Mutating an antibody against a Bradyrhizobium DUF6894 protein

The target, a DUF6894 domain-containing protein from Bradyrhizobium: MSRFFFDLFFDRYVVLDPGGMLFEYPTSAAAAADELARHLLLMRSELRNSGSWIRVRDERRREVYRSSIDPDAAGGSTT

The starting antibody Fv: VH: DVQLQQSGAELVRPGASVKLSCKASGYTSTYFGAHWVKQTPVHGLEWIGAIIPVFGLTAYSQKFKGKATKTADKSSSTAYMELRSLTSEDSAVYYCTILNIFLAALFYWGQGTLVTVSS VL: DIVMTQSPKSMSMSVGERVTLSCKASENIRNRLSWYQQKPEQSPKLLIYGASTRHTGVPDRFTGSGSATDFTLTLSSVQAEDLADYYCGQFLRAPITFGAGTKLELK

Here is the predicted structure of the unmutated complex.
Amino acid sequence: MSRFFFDLFFDRYVVLDPGGMLFEYPTSAAAAADELARHLLLMRSELRNSGSWIRVRDERRREVYRSSIDPDAAGGSTT
Amino acid sequence: DVQLQQSGAELVRPGASVKLSCKASGYTSTYFGAHWVKQTPVHGLEWIGAIIPVFGLTAYSQKFKGKATKTADKSSSTAYMELRSLTSEDSAVYYCTILNIFLAALFYWGQGTLVTVSS
Amino acid sequence: DIVMTQSPKSMSMSVGERVTLSCKASENIRNRLSWYQQKPEQSPKLLIYGASTRHTGVPDRFTGSGSATDFTLTLSSVQAEDLADYYCGQFLRAPITFGAGTKLELK
């Protein structure tokens, strides 16, 4: 189990995750970031085409994953 | 499996406030989001809003801005919704529910809380 | 807001009949539509998600179809236990909106 932190980058603002969440694998934290990104887009339409993203950091505060909130930008992914 | 347990029925006077709760079981961590839905015979199902606790973000249907306030307690897996300045139009069954955003559906529903506002 | 229009408002039928319920969205919602069944005195229950995928435990007689703006829920052979209200809901963007419902009654 490792702690991962989920930060929201939106326009010129950032919302840092002070507590983080425990995940068994980094891939599980990445999947949670993708879920959060899509949930935010549903709830906050101003994020569409805004170049916003969620940054996932590990316990050493290093970025290990990023999820785009812009569904058109992510639409070319095969994963 | 996931179950949503809602607080019990409320009988309240006009002008009062009520705080409804919804506790998730079967989760070992924080909600990925809690949604609230109002049901009346006249208006059917109406989405009130949601909260995403990790970012402290909420969204409200325009109709319910100023009426409803949502909070959550991540440590207890409990979502709350306060309804204020109650009128007879607030009499309804209130559901908490969990959205699966990728599948685009409300997969888990609480049993509902009946709120009755009477003079 | 995305307006969801269901028809008919209600219908009465006999056991074994084929029933088609309609749900129309005021704009393209792709496949982000779900169907719910609500029996008297119960919470809504998910039947169909993604417009056409049955939720676990939903009988094969329930079939969802459609995309974009026009969606249908078909019961191939109605059973007595299908007496309920049926709702569609869209999940493309907030506010999440539902149709007014279709009441299914048995003769």

Antibody residues are marked HC (heavy chain) or LC (light chain), and unmarked residues belong to the target. Numbering is sequential along each chain. Nothing here is measured: the structures are predictions, and every binding outcome is inferred from them.

The site combines a helical face, running from Glu35 to Met43, with neighbouring strands and loops. At the start, HC Phe55 lies against Phe6, Leu8, Leu36, Leu40 and Ile54. HC His35 hydrogen-bonds to His39, CDR-H3 rests along the helix, and CDR-L3 reaches Leu42. Each mutant is built on the running best and compared with it.

Q: What happens with HC p.His35Tyr, HC p.Thr58Met and HC p.Ala59Tyr together?

A: Predicted affinity falls sharply, so the starting design stays. The mutant cannot be placed reliably on the target. It replaces a hydrogen-bond partner of His39 and enlarges two side chains beside Met43, so crowding is plausible, but no single mutation can be blamed.

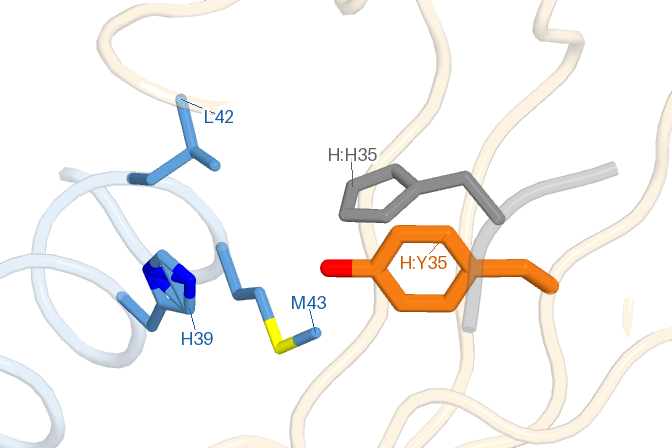
HC p.His35Tyr, with the old side chain in gray, the new one in orange, and target His39, Leu42 and Met43 in blue. Only one of the repeated predictions is pictured each time, with dashes for its possible hydrogen bonds; the discussion ignores those that don't recur across predictions.

Q: What does HC p.Ile101Ala do in CDR-H3?

A: Computed binding goes up, and this becomes the running best. Isoleucine lies across Glu35, Arg38, His39 and Leu42. Alanine still touches Arg38 and His39 and adds a backbone hydrogen bond to Glu35, while HC Leu99 picks up Leu42. The smaller side chain may let the loop settle against the helix.

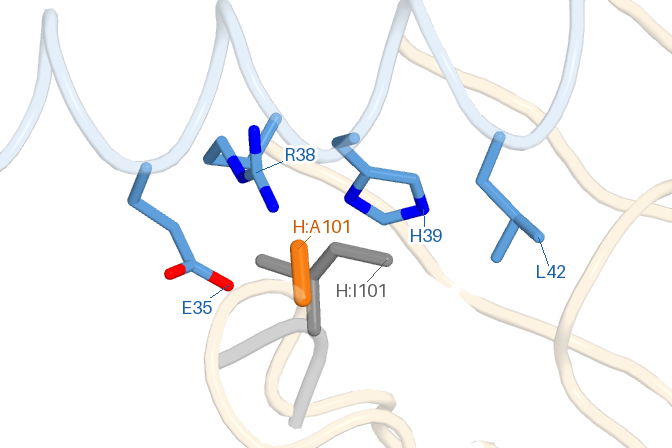
HC p.Ile101Ala with target Glu35, Arg38, His39 and Leu42.

Q: How does HC p.Phe55Met fare in CDR-H2?

A: Predicted binding is weaker, and phenylalanine stays. Methionine keeps Phe6, Leu8 and Leu36 but gives up Asp7, Leu40 and Ile54. A thin, flexible chain probably fills this largely hydrophobic patch less well than a broad ring.

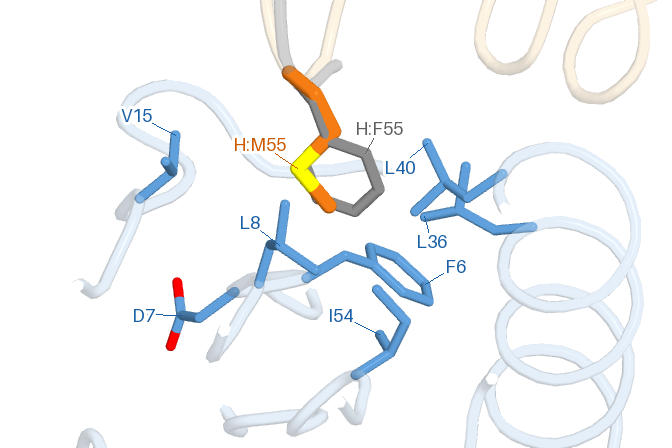
HC p.Phe55Met among target residues including Phe6, Leu8, Leu36, Leu40 and Ile54.

Q: What about LC p.Ala94Leu in CDR-L3?

A: It is expected to enhance affinity and is carried forward. Alanine's backbone hydrogen bond with Leu42 gives way to leucine packing against Leu42 and Met43. Covering these greasy helix residues seems to outweigh both that bond and the contacts they lose with HC Leu99 and HC Ala59.

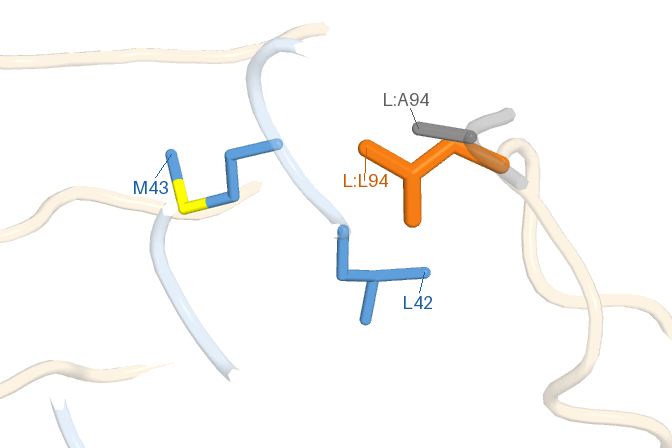
LC p.Ala94Leu with target Leu42 and Met43.

Q: What follows from LC p.Arg30Gly in CDR-L1?

A: Predicted affinity is about level, and the mutation is not kept. Neither residue touches the target consistently, which fits the result.

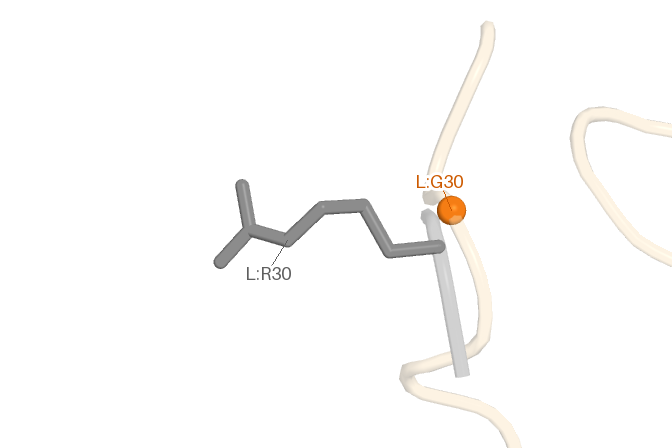
LC p.Arg30Gly, with no target residue near enough to draw.

Q: How do HC p.Gly56Asp, HC p.Asn100Arg and LC p.His55Tyr fare together?

A: Predicted affinity rises, and all three join the running best. The contacts do not explain why. HC position 56 and LC position 55 make no lasting contact before or after, and HC position 100 only grazes Glu35. Arginine might attract that acidic residue, but this mutant cannot assign credit.

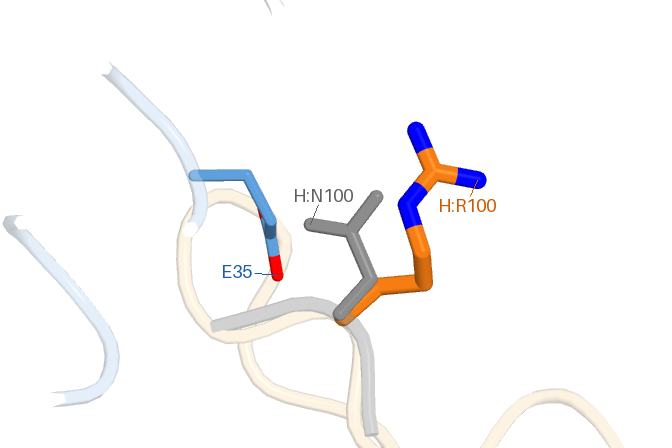
HC p.Asn100Arg with target Glu35.

Q: What happens with HC p.Tyr31Phe, HC p.Phe32Pro and LC p.Leu94Ala?

A: Computed binding goes down, and the mutant is dropped. In the running best, HC Tyr31 hydrogen-bonds to Asp17 and the Gly20 backbone and leans on Met21, while HC Phe32 nestles among Phe6, Met21, Phe23, Ala32 and Leu36. Both CDR-H1 replacements disengage. The LC mutation also reverses an earlier gain, so the cost may be shared.

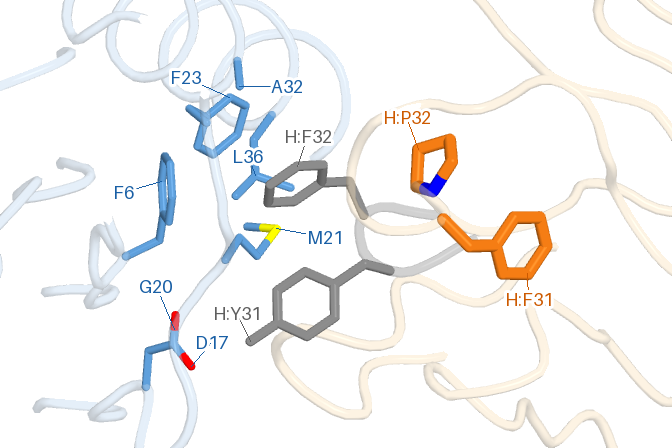
HC p.Tyr31Phe and HC p.Phe32Pro with target Phe6, Asp17, Gly20, Met21, Phe23, Ala32 and Leu36.

Q: What about HC p.Phe32Met, HC p.Ala59Tyr and HC p.Leu99Thr?

A: Predicted binding is much weaker, so none is kept. Of the phenylalanine's partners, methionine retains only Leu36. The new tyrosine packs against Met43, and threonine touches His39 as leucine does. Lost aromatic packing is one possible cause, though the three effects cannot be separated.

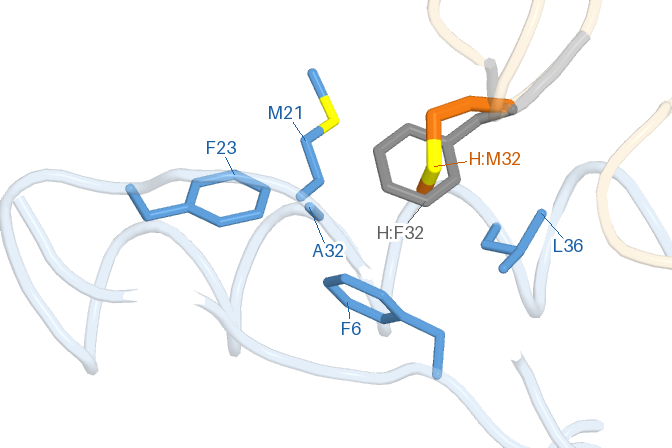
HC p.Phe32Met with target Phe6, Met21, Phe23, Ala32 and Leu36.

Q: What comes of HC p.His35Phe, HC p.Arg100Lys and LC p.Leu92Thr?

A: The set is expected to reduce affinity and is left behind. Phenylalanine lacks histidine's ring nitrogens, so it loses the hydrogen bond to His39 and merely brushes Leu42. The other two positions remain at the fringe, by Glu35 and Leu42 respectively. The missing bond is a reasonable suspect, but is not tested alone.

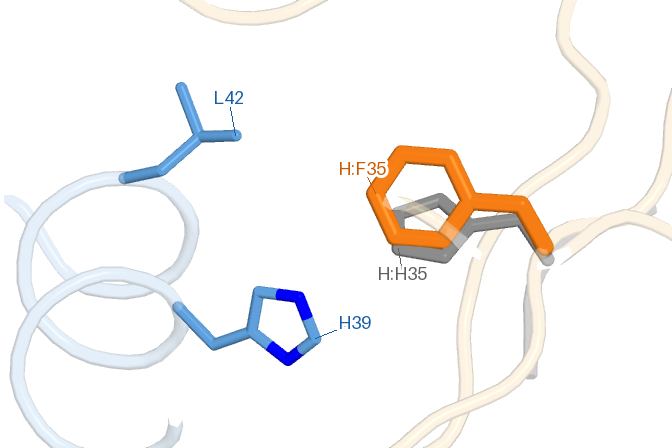
HC p.His35Phe with target His39 and Leu42.

Q: What does HC p.Tyr31Val do?

A: Predicted affinity falls steeply, and tyrosine stays. Valine touches Met21 but loses the hydrogen bonds to Asp17 and Gly20. Next door, HC Phe32 trades Phe6, Met21 and Phe23 for Glu35 and His39, suggesting that the tyrosine helps position the loop. A new salt bridge from HC Lys74 to Asp17 does not compensate.

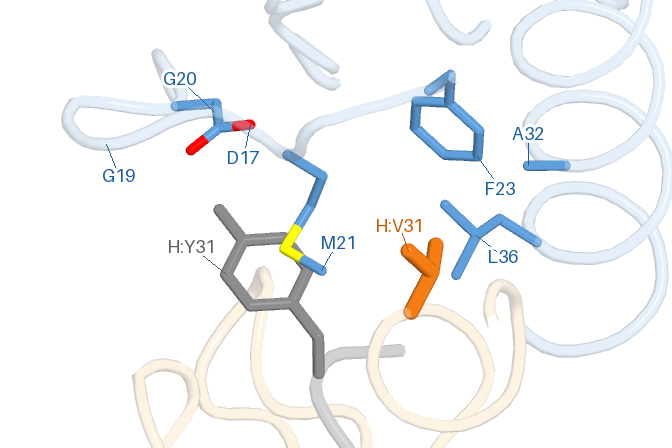
HC p.Tyr31Val among target residues including Asp17, Gly20, Met21 and Phe23.

Q: How does HC p.Tyr31Trp compare?

A: Computed binding goes down, leaving the running best unchanged. Tryptophan makes neither of tyrosine's hydrogen bonds and only skims Met21. An aromatic ring alone appears insufficient beside this target loop.

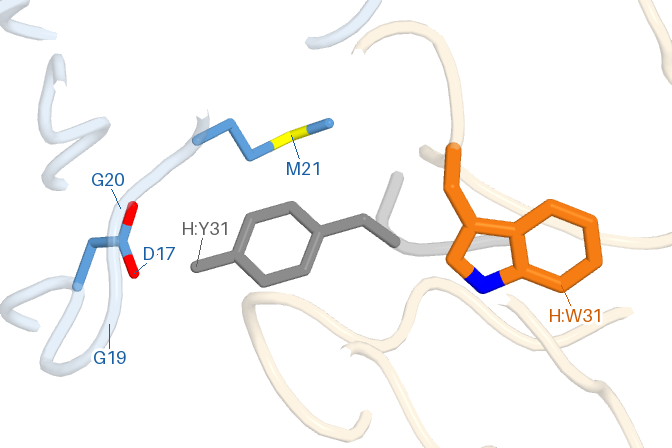
HC p.Tyr31Trp with target Asp17, Gly19, Gly20 and Met21.

Q: What happens with HC p.Leu99Ser in CDR-H3?

A: Predicted binding is far weaker, so leucine remains. Serine swaps packing against His39 for a hydrogen bond to it. That bond probably cannot repay the lost nonpolar bulk, especially as polar groups must shed water before pairing.

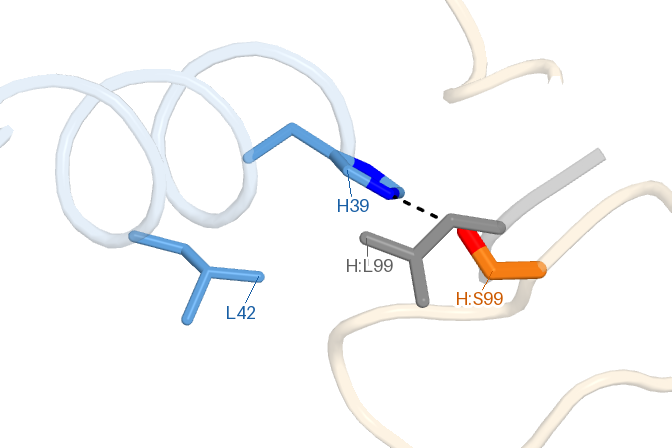
HC p.Leu99Ser with target His39 and Leu42.

Q: What about HC p.Val54Tyr, HC p.Phe55Asn and HC p.Arg100His?

A: Together they are expected to reduce affinity greatly, and are discarded. No dependable bound arrangement emerges, so the new contacts are unknown. Asparagine may suit the hydrophobic patch poorly, and tyrosine may crowd the space valine occupies by Asp17 and Leu36, but neither idea is tested separately.

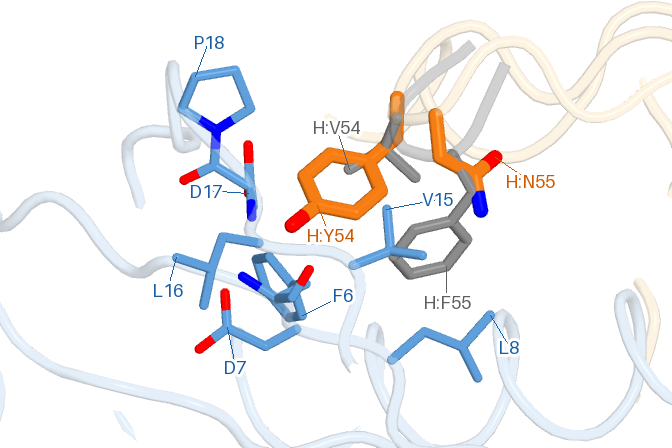
HC p.Val54Tyr and HC p.Phe55Asn, overlaid on the earlier design's pose, with target residues including Phe6, Leu8, Val15 and Asp17.

Q: How does HC p.Tyr31Leu fare?

A: Predicted affinity falls, and the mutation is dropped. Leucine holds none of tyrosine's contacts with Asp17, Gly20 or Met21. Like valine and tryptophan, it lacks the ring-mounted hydroxyl that this spot seems to favor.

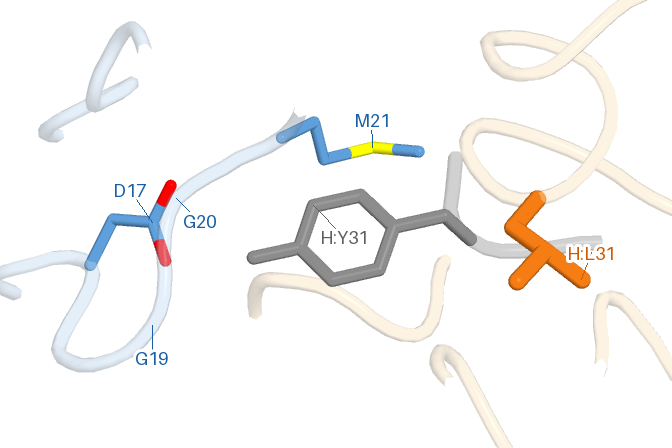
HC p.Tyr31Leu with target Asp17, Gly19, Gly20 and Met21.

Q: What comes of HC p.Tyr31Phe, LC p.Arg93Tyr and LC p.Leu94Ile?

A: Computed binding goes down a long way, and the running best stands. Phenylalanine loses the bonds to Asp17 and Gly20, and HC Phe32 lets go of Phe6 and Phe23. LC Tyr93 reaches Arg48, while LC Ile94 keeps Leu42 and Met43. This fits a role for the hydroxyl, although the LC mutations may contribute.

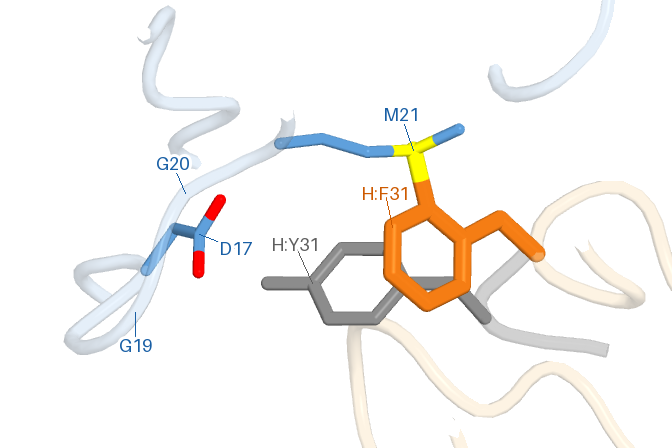
HC p.Tyr31Phe with target Asp17, Gly19, Gly20 and Met21.

Q: What does HC p.Arg100Thr do?

A: Predicted binding is weaker, so arginine stays. Both residues make only glancing contact with Glu35, which explains little. Losing a positive charge near that acid could matter, as could HC Ala101 slipping off His39.

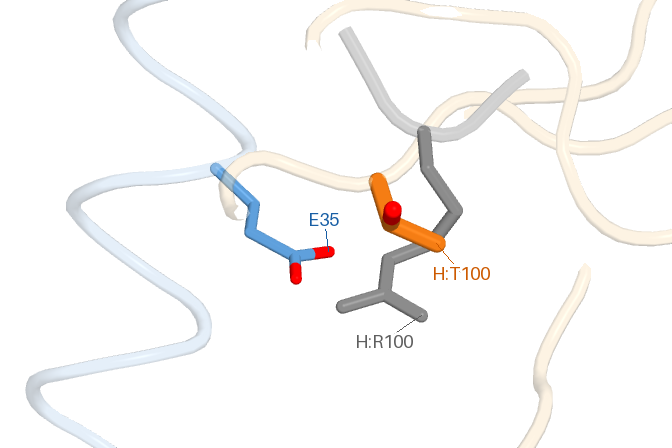
HC p.Arg100Thr with target Glu35.

The overall best carries HC p.Gly56Asp, HC p.Asn100Arg, HC p.Ile101Ala, LC p.His55Tyr and LC p.Ala94Leu. Its predicted binding is far stronger than the starting design's, and its interface is modelled with moderate confidence.

Its sequence: VH: DVQLQQSGAELVRPGASVKLSCKASGYTSTYFGAHWVKQTPVHGLEWIGAIIPVFDLTAYSQKFKGKATKTADKSSSTAYMELRSLTSEDSAVYYCTILRAFLAALFYWGQGTLVTVSS VL: DIVMTQSPKSMSMSVGERVTLSCKASENIRNRLSWYQQKPEQSPKLLIYGASTRYTGVPDRFTGSGSATDFTLTLSSVQAEDLADYYCGQFLRLPITFGAGTKLELK

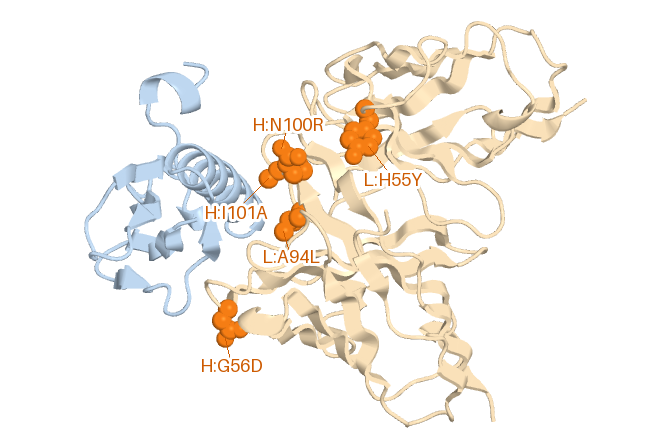
The final complex, with the target in pale blue, the antibody in pale orange and the mutated side chains as orange spheres.

So what does this target want? The predictions favor phenylalanines at HC positions 32 and 55 to cover the hydrophobic surface around Phe6 and Leu36, and tyrosine at HC position 31 to hydrogen-bond with Asp17 and Gly20. Along the helix, they favor leucine at HC position 99 against His39, a small residue at HC position 101, and leucine at LC position 94 over Leu42 and Met43. HC His35 supplies a polar partner for His39, though its support, like that for HC Phe32, comes only from combined mutations. Arginine is preferred to threonine at HC position 100, for uncertain reasons.

The predictions argue against replacing HC Tyr31, even with another aromatic, against thinning the phenylalanine packing, and against trading the bulk of HC Leu99 for a small polar side chain, even one that gains a hydrogen bond.